# Variants of a minibinder against a 4'-phosphopantetheinyl transferase

A helical tryptophan, with a second tryptophan one turn before it and a glutamate one turn after, was the most distinctive residue of the site studied here. The target was a 4'-phosphopantetheinyl transferase domain-containing protein from Bacteroidota, and the binder was an 86-residue miniprotein. All structures and binding effects below were computed, and none was measured.

Target sequence: MIGNDIVDLDLAKVQSNWRRKGYLDKIFCPSEQTLIATANCADEMVWLLWSMKEAAYKIHNRKTGIRNFAPASLACKLTSTHAEVNGSVTVDGQVYFTKTSVLPNYVHTIAAPVCDQLSKISIAIYSQPHHPADYKSMAPGCVSHHGRYLALVY

Starting binder: MTKEEKIKRIEKLFNELGSGDFYMFALYFDEDDEDDDPIEIKAVEAIYKNLKESYEDFKDEYSEEDKKKVEEILKLLKELIEELKQ

Predicted structure:
């Protein structure tokens, strides 16, 4: 099982005001809030951490069948911030490994339960209007769609 | 339903759907206490469009119960948008 999440950063700005009082406390644990506060670009860090939680949750939900999305309990760690951002998400004693691409227009995270699986994941990202009409026939392992972007991982 | 009742109903339905995408939408509607930003038509329109497109693409992944919840949310969001234009 693999997970992924893509965030259209322009759409996210319209859909969310994460600077509202109490907003960060609902989503992020204290260590994650420190990462946001000390980041060169707080907006990017918010959506980076969010995309990690989402990508890992998609695997965790498929494994457990339990629909209990509680983002503050999906504890993120960052392990490398060169080129691509590597990290992990811990939930219910399970660890999922992540790799995030941060670009000006979107953030994209892939997740796997075994770190070595990350390098074997194939990624296809499409932007409107060039989305494939029948992406389901391509049999992706995970699909994510936000705003202009469709991300398929295999 | 009043505007306030629609907002509360939308938040409740998003929380019952239980995925991270729906949690983020629920949080927008949960954050309209007196000290927070008012509900903005641009934000509601963006949520409506994204949810509608995602639902149309992934409808077959939903249970019949969850389909009813998403469809009620879409109806309420559309009504809310129309009220905000007035």
């Amino acid at each position: 099982m693999i997970g992924n999440d893509i965030v259209d950063l322009d759409l996210a700005k319209v859909q969310s005001n994460w600077r509202r009082k109490g907003y960060l406390d609902k989503i992020f644990c204290p260590s994650e809030q420190t990462l946001i506060a000390t980041a060169n670009c707080a907006d990017e860090m918010v959506w980076l951490l969010w995309s990690m939680k989402e990508a890992a949750y998609k695997i965790h939900n498929r494994k457990t069948g339990i629909r209990n999305f509680a983002p503050a309990s999906l504890a993120c760690k960052l392990t490398s911030t060169h080129a691509e951002v590597n990290g992990s998400v811990t939930v219910d004693g399970q660890v999922y490994f992540t790799k995030t691409s941060v670009l000006p227009n979107y953030v994209h995270t892939i997740a796997a339960p075994v770190c070595d699986q990350l390098s074997k994941i194939s990624i296809a990202i499409y932007s409107q209007p060039h989305h494939p009409a029948d992406y389901k026939s391509m049999a992706p392992g995970c699909v994510s769609h936000h705003g202009r972007y469709l991300a398929l991982v295999y | 339903m009043t505007k306030e009742e629609k907002i509360k109903r939308i938040e409740k339905l998003f929380n019952e759907l239980g995925s991270g995408d729906f949690y983020m939408f629920a949080l927008y509607f949960d954050e309209d206490d007196e000290d927070d930003d008012p509900i903005e038509i641009k934000a509601v329109e963006a949520i409506y469009k994204n949810l509608k497109e995602s639902y149309e693409d992934f409808k077959d992944e939903y249970s019949e119960e969850d389909k009813k919840k998403v469809e009620e949310i879409l109806k309420l969001l559309k009504e809310l948008i129309e009220e905000l234009k007035q």

Each trial applied a set of changes to the baseline, the best binder up to that point, and was judged against it.

## Trial 1: L27→M + D36→T + E53→Q + D66→L

Predicted affinity fell with these four changes. In the baseline, binder D36 and D66 formed salt bridges with target R20 and R67, while binder L27 rested against target Y23, K26 and I27. The variant could not be placed reliably. Removing the charged partners of both arginines was a plausible cost, although no change was isolated.

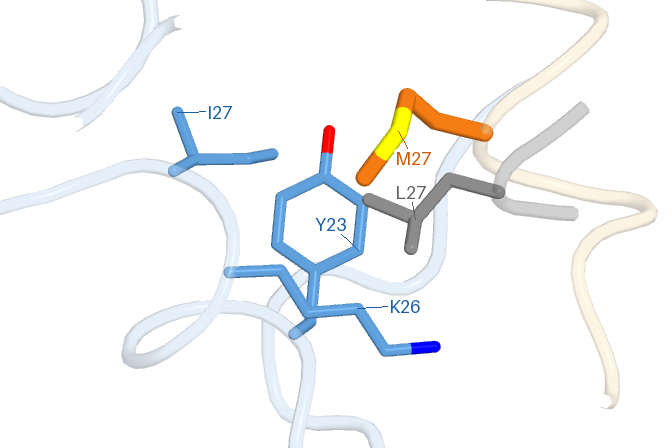
Binder L27→M beside target Y23, K26 and I27, with the old side chain in gray, the new one in orange and target residues in blue. These views use one predicted model apiece and draw its polar contacts as dashes; the text follows the consensus of the predictions, so the two can differ.

## Trial 2: D37→Y + K42→W

With these two aromatic residues, predicted binding was much weaker. Binder D37, in the long loop, had hydrogen-bonded to target N17, and K42 in helix 2 had only grazed target V14. No dependable complex emerged, so a lost hydrogen bond and crowding by the rings remained only possible explanations.

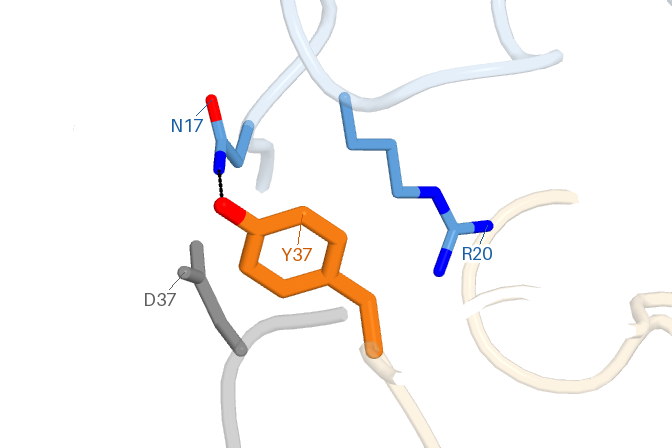
Binder D37→Y near target N17 and R20.

## Trial 3: M24→G + L27→M + D36→L + D66→H

Computed binding went down sharply. Binder M24 had lain against target Y23, W47 and W50, and glycine offered that aromatic patch no side chain. The acids that paired with target R20 and R67 were also removed again. Either loss could have mattered, but the variant's position was too uncertain to tell.

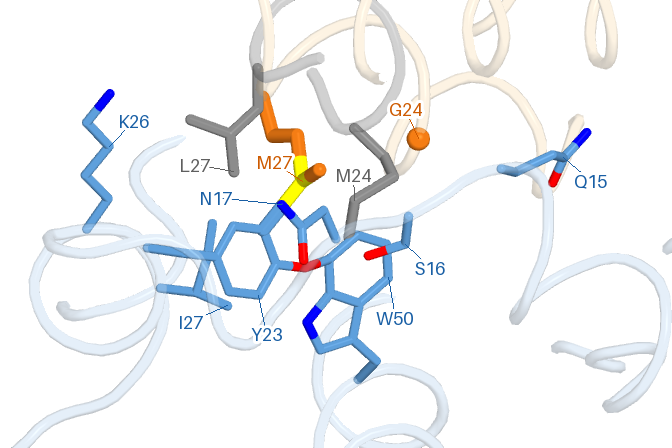
Binder L27→M and M24→G with target Y23, K26, I27 and W50.

## Trial 4: G18→Y + A46→G

Predicted affinity was lower for this pair. Binder G18 had sat at the edge of contact with target Y57, R67 and F69, and binder A46 had touched target V14. The new contacts could not be established. Tyrosine may have restricted the loop, while glycine removed a methyl group and may have loosened helix 2.

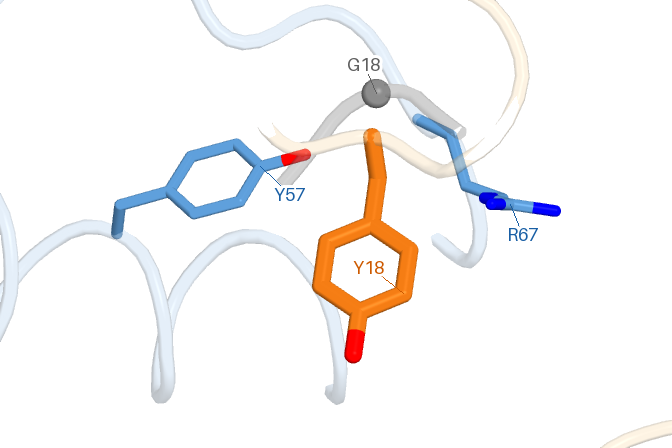
Binder G18→Y, superimposed on the baseline pose, near target Y57 and R67.

## Trial 5: G18→I + F58→N

These changes decreased predicted affinity greatly. Binder F58, in helix 2, had leaned on the rings of target Y135 and H145, a surface that a small polar asparagine would probably cover poorly. A bulky replacement for binder G18 was again a possible cause as well, and there was no trustworthy pose to inspect.

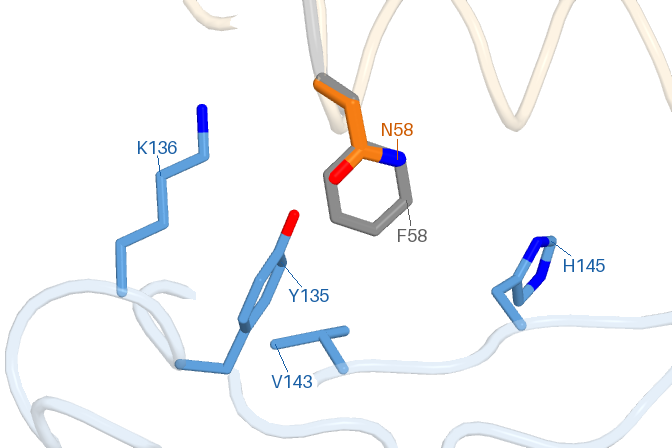
Binder F58→N, overlaid on the baseline pose, with target Y135, K136, V143 and H145.

## Trial 6: M24→A + Y28→F + F29→I + D37→E

Predicted affinity rose greatly, and all four loop changes entered the baseline. Where methionine had touched target Y23, W47 and W50, binder A24 met W50 and made a backbone hydrogen bond to target E54. Binder F28 settled against target Y23, whereas the tyrosine had only brushed target Q15 and R20. Binder E37 exchanged the bond to target N17 for packing and a backbone hydrogen bond with target R20. Position 29 had no stable partner before or after.

The whole binder also shifted. Its N15, E16 and L17 gained backbone hydrogen bonds to target F69, R67 and Y57, respectively, while earlier bonds from binder L17, D21 and Y23 disappeared. The smaller residue at 24 may have let the loop reseat, but the gain belonged to the set as a whole.

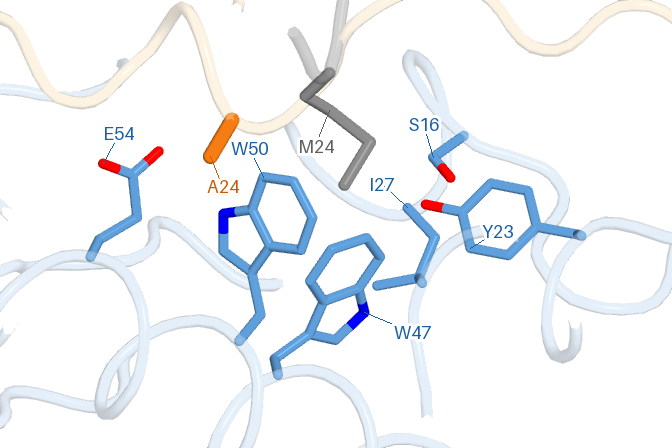
Binder M24→A among target Y23, W47, W50 and E54.

## Trial 7: N15→D + A24→V + I29→Y + F58→N

Against the new baseline, predicted binding was far weaker. Binder N15 had bonded backbone to backbone with target F69, A24 had met target W50, and F58 had covered target Y135, H145 and L150. The variant had no reliable placement. Branched valine may have crowded the tryptophan, or asparagine may have left the surface under binder F58 poorly covered.

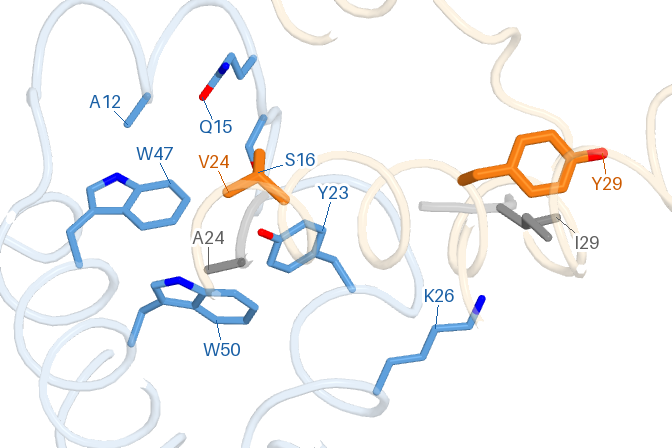
Binder A24→V and I29→Y, placed on the baseline pose, near target Y23, K26, W47 and W50.

## Trial 8: D21→Y + F22→L + P38→E + F58→W

Predicted affinity fell steeply. Binder D21 had formed a salt bridge with target K58 and hydrogen bonds with target S144 and the H145 backbone. Binder F22 and F58 had both touched target H145, and the backbone of binder P38 had bonded to target R20. With so many contacts disturbed and no credible new pose, the cause could not be assigned.

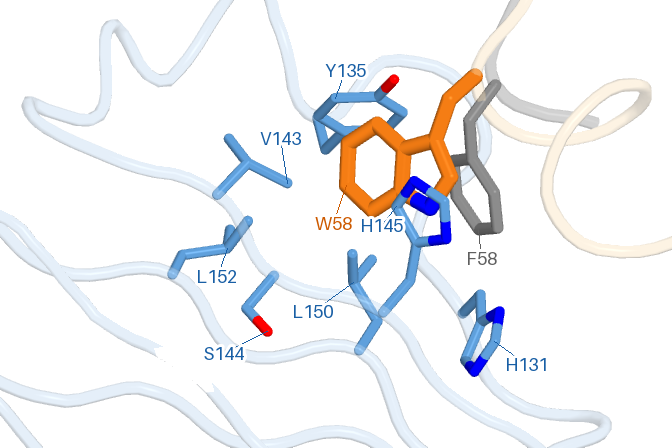
Binder F58→W, superimposed on the baseline pose, with target Y135, V143, H145 and L150.

## Trial 9: A24→E + E61→D

Computed binding went down by a large margin. Locally, little seemed amiss: binder E24 still touched target W50 and now hydrogen-bonded to it, while binder D61 retained target Y135 and added a salt bridge with K136. However, the backbone bond from position 24 to target E54 vanished. Target R20 also lost its bonds to binder D30, E37 and P38, with D30 turning to target K26. A longer, acidic side chain near target E54 may have displaced the loop.

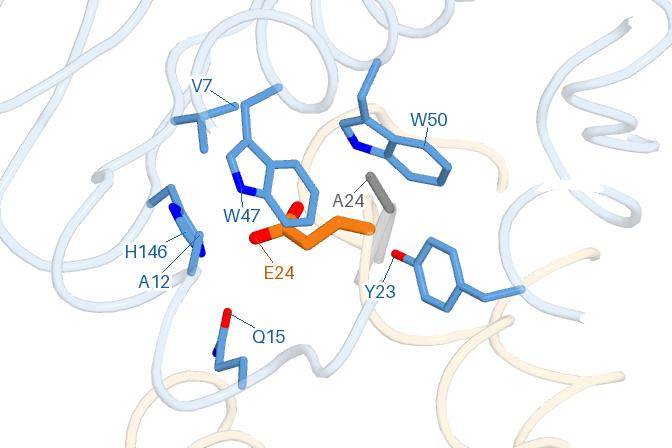
Binder A24→E with target Y23, W47, W50 and H146.

## Trial 10: G20→H + D57→L

Predicted binding was stronger, and both changes were carried forward. Glycine had scarcely reached target E54 and K58, whereas binder H20 lay along K58 and bonded to it through the backbone. In helix 2, an aspartate without a steady partner became a leucine against target Y135 and H145. Binder F58 gained target V143, although E37 and A46 stopped packing against target R20 and V14. Both new side chains probably buried more surface, but their contributions were not separated.

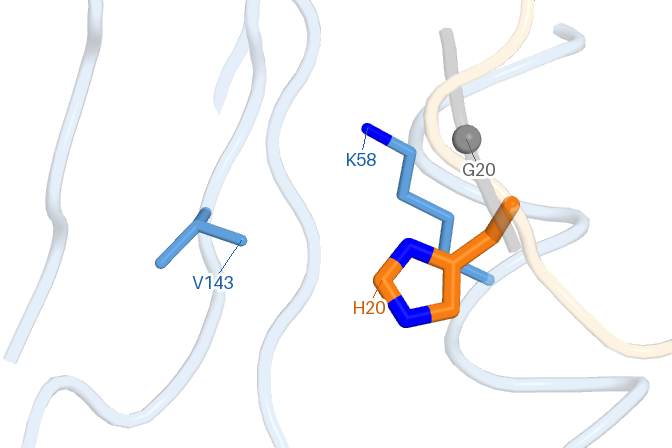
Binder G20→H beside target K58 and V143.

## Trial 11: L27→F + I29→M + D35→E + E65→G

Predicted affinity was essentially unchanged, and the baseline was retained. Binder positions 27 and 35 had no lasting contact in either form, while 29 and 65 made glancing contacts at most. A hydrogen bond appeared between binder S19 and target N61 without evident benefit. The changed positions seemed peripheral in this pose.

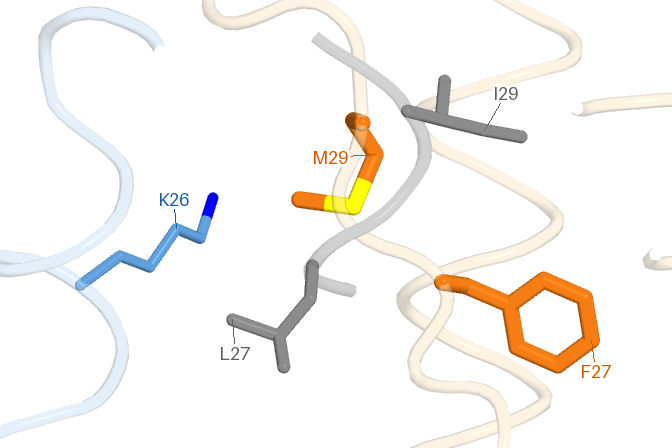
Binder L27→F and I29→M near target K26, with the baseline overlaid on the new pose.

## Trial 12: D21→L + Y23→F

This pair lowered predicted affinity. Binder D21 had paired with target K58 and touched V143, and binder Y23 had nestled among target V7, A12, Q15, W47 and H146. Neither replacement held a steady contact, and binder N15 lost its backbone bond to target F69. The combined losses probably loosened the loop, without showing that either original residue was indispensable.

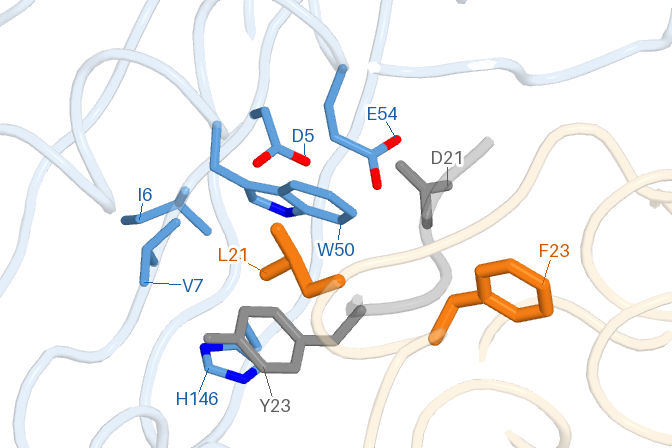
Binder Y23→F and D21→L near target V7, W50, E54 and H146, with the baseline superimposed on the new pose.

## Trial 13: D35→N + E65→Y

Computed binding stayed about level, and neither change was kept. Binder N35 came just within reach of target K21, and Y65 in helix 3 rested on target R67, which the glutamate had only skimmed. Aromatic rings can pair well with arginine, but this contact brought no apparent advantage.

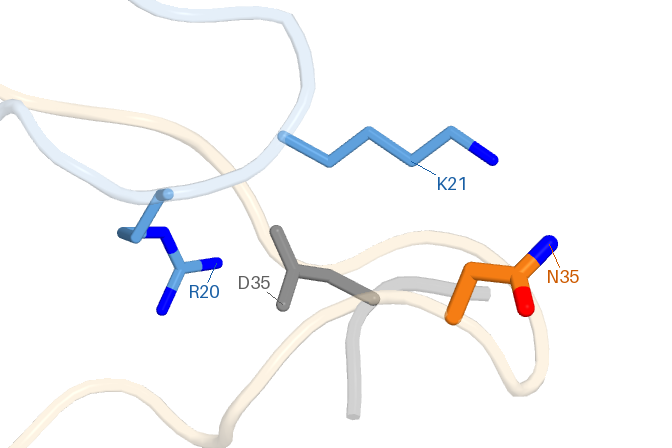
Binder D35→N near target R20 and K21.

## Trial 14: Y23→E + F58→H

Predicted affinity held steady, leaving the baseline in place. Binder E23 traded the tyrosine's broad contacts for packing and a hydrogen bond with target W50. Binder H58 gave up target V143, H145 and L150 but stayed against Y135 and hydrogen-bonded to it, as binder E61 ceased to. The new polar bonds may have offset the reduced packing.

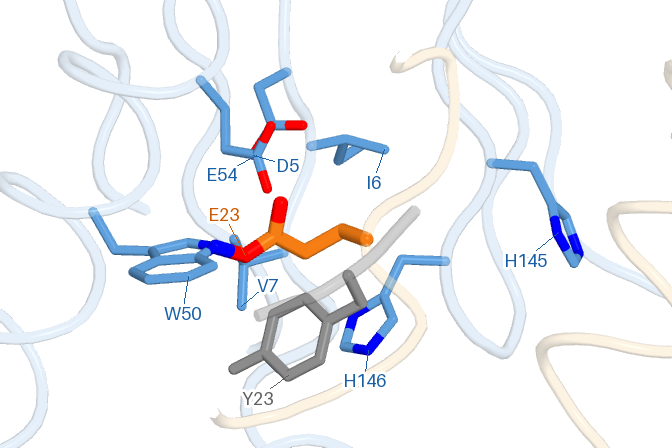
Binder Y23→E with target V7, W50, E54 and H146.

## Trial 15: Y23→I + F58→Y

There was little difference in predicted binding, and the pair was not adopted. Binder I23 lost the tyrosine's contacts and only grazed target W50 and E54. Binder Y58 kept target Y135, V143 and H145 and added a hydrogen bond to the H145 backbone, while binder D21 reached target S144. Either these gains compensated, or binder Y23 contributed less than its contacts suggested.

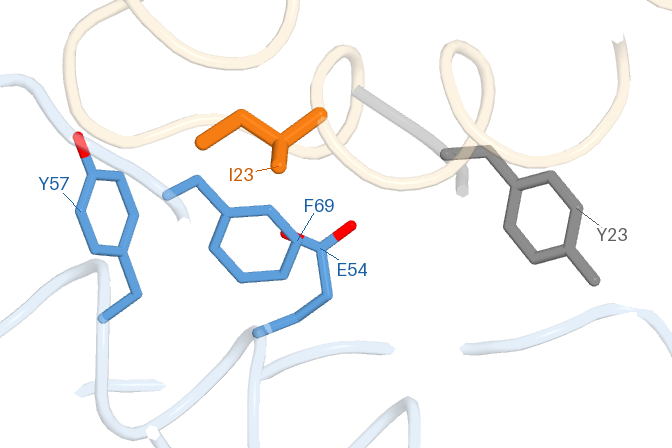
Binder Y23→I near target E54, Y57 and F69, with the baseline placed on the new pose.

## Trial 16: D21→E + F28→W + E37→R + E53→I

A large decrease in predicted affinity followed. Binder E37 had hydrogen-bonded to target N17 and, through its backbone, to R20, so arginine there may have brought like charges together. Binder D21 had paired with target K58, while F28 and E53 had made only faint contacts. The variant's pose was unresolved, and any of the changes could have contributed.

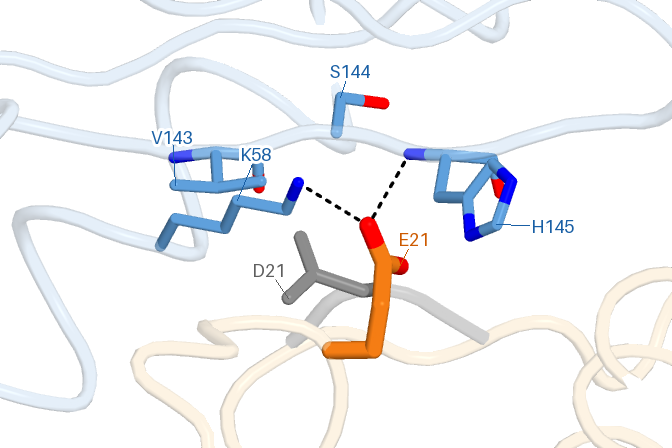
Binder D21→E with target K58, V143, S144 and H145.

## Trial 17: D21→P + F25→W

Computed binding was about the same, so the baseline stood. Binder P21 lost the aspartate's contacts with target K58 and V143. Binder W25, unlike the unengaged phenylalanine, lay against target W50, F69 and P71, and binder D33 gained a salt bridge with target K21. These additions may have balanced the loss.

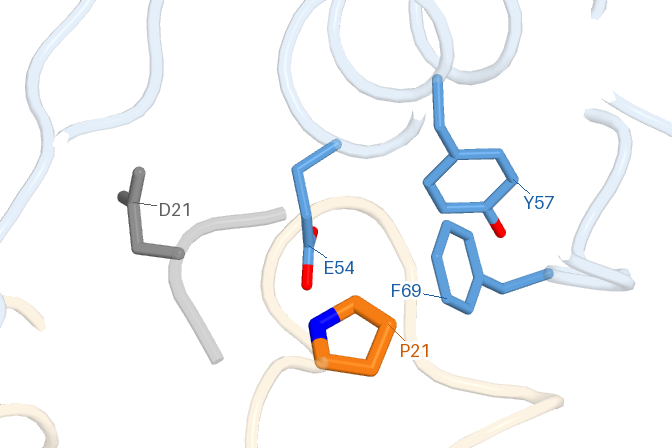
Binder D21→P near target E54, Y57 and F69, with the baseline overlaid on the new pose.

## Trial 18: E11→Q + D21→W + A24→I + A43→F

Predicted affinity was far lower. The salt bridges from binder E11 and D21 to target K26 and K58 disappeared. Binder I24 touched target W47 as well as W50, and F43 met target V14 instead of Q15. The binder shifted, its H20, Y23 and A46 gaining target F69, P71 and V14, but N15 lost its backbone bond to target F69 and binder Y23 left target H146. Added bulk may have forced a less favorable fit.

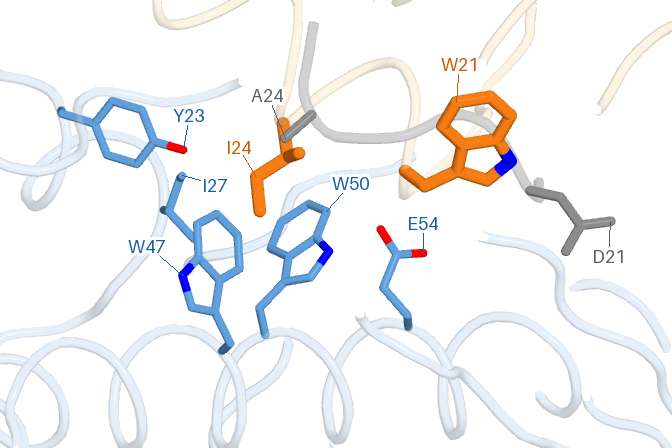
Binder D21→W and A24→I near target Y23, W47, W50 and E54, with the baseline superimposed on the new pose.

## The resulting design

The best design was that of trial 10, which carried G20→H + M24→A + Y28→F + F29→I + D37→E + D57→L. Its predicted binding was far stronger than that of the start, and its interface was modelled with confidence.

Final binder: MTKEEKIKRIEKLFNELGSHDFYAFALFIDEDDEDDEPIEIKAVEAIYKNLKESYELFKDEYSEEDKKKVEEILKLLKELIEELKQ

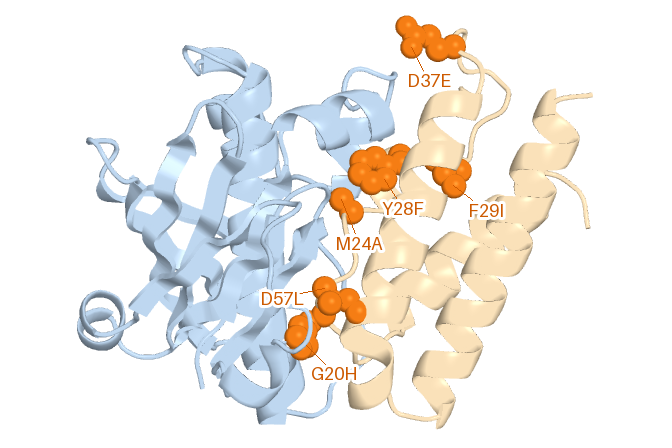
The final complex, with the target in pale blue, the binder in pale orange and side chains that differ from the start as orange spheres.

## What the predictions favored

At binder position 24, against target W50, the predictions favored alanine. Designs with methionine, glycine, valine, glutamate or isoleucine there all fared much worse, although each differed elsewhere too. Along helix 2, they favored leucine at 57 and a ring at 58 over target Y135 and H145. Phenylalanine, tyrosine and histidine at 58 appeared in comparable designs, whereas asparagine and tryptophan appeared only in much poorer ones.

Polar contacts surrounded this packing. Binder H20 and D21 engaged target K58, and the backbones of binder N15 and E16 bonded to target F69 and R67. Acids at binder 11, 30, 31 and 66 paired with target K26, R20 and R67, while the backbones of binder E37 and P38 also held R20. Binder positions 21 and 23 were replaceable in some combinations that supplied new contacts, and 35 and 65 tolerated each substitution tried.

On this evidence, all of it from combined changes, the predictions argued against bulk at binder 18 or 24, an aromatic or basic residue at 37, and removing several acids that faced the target's basic residues. They favored a small nonpolar side chain at the target's tryptophan, leucine and a ring covering its Y135 and H145, and intact backbone bonds and salt bridges around both.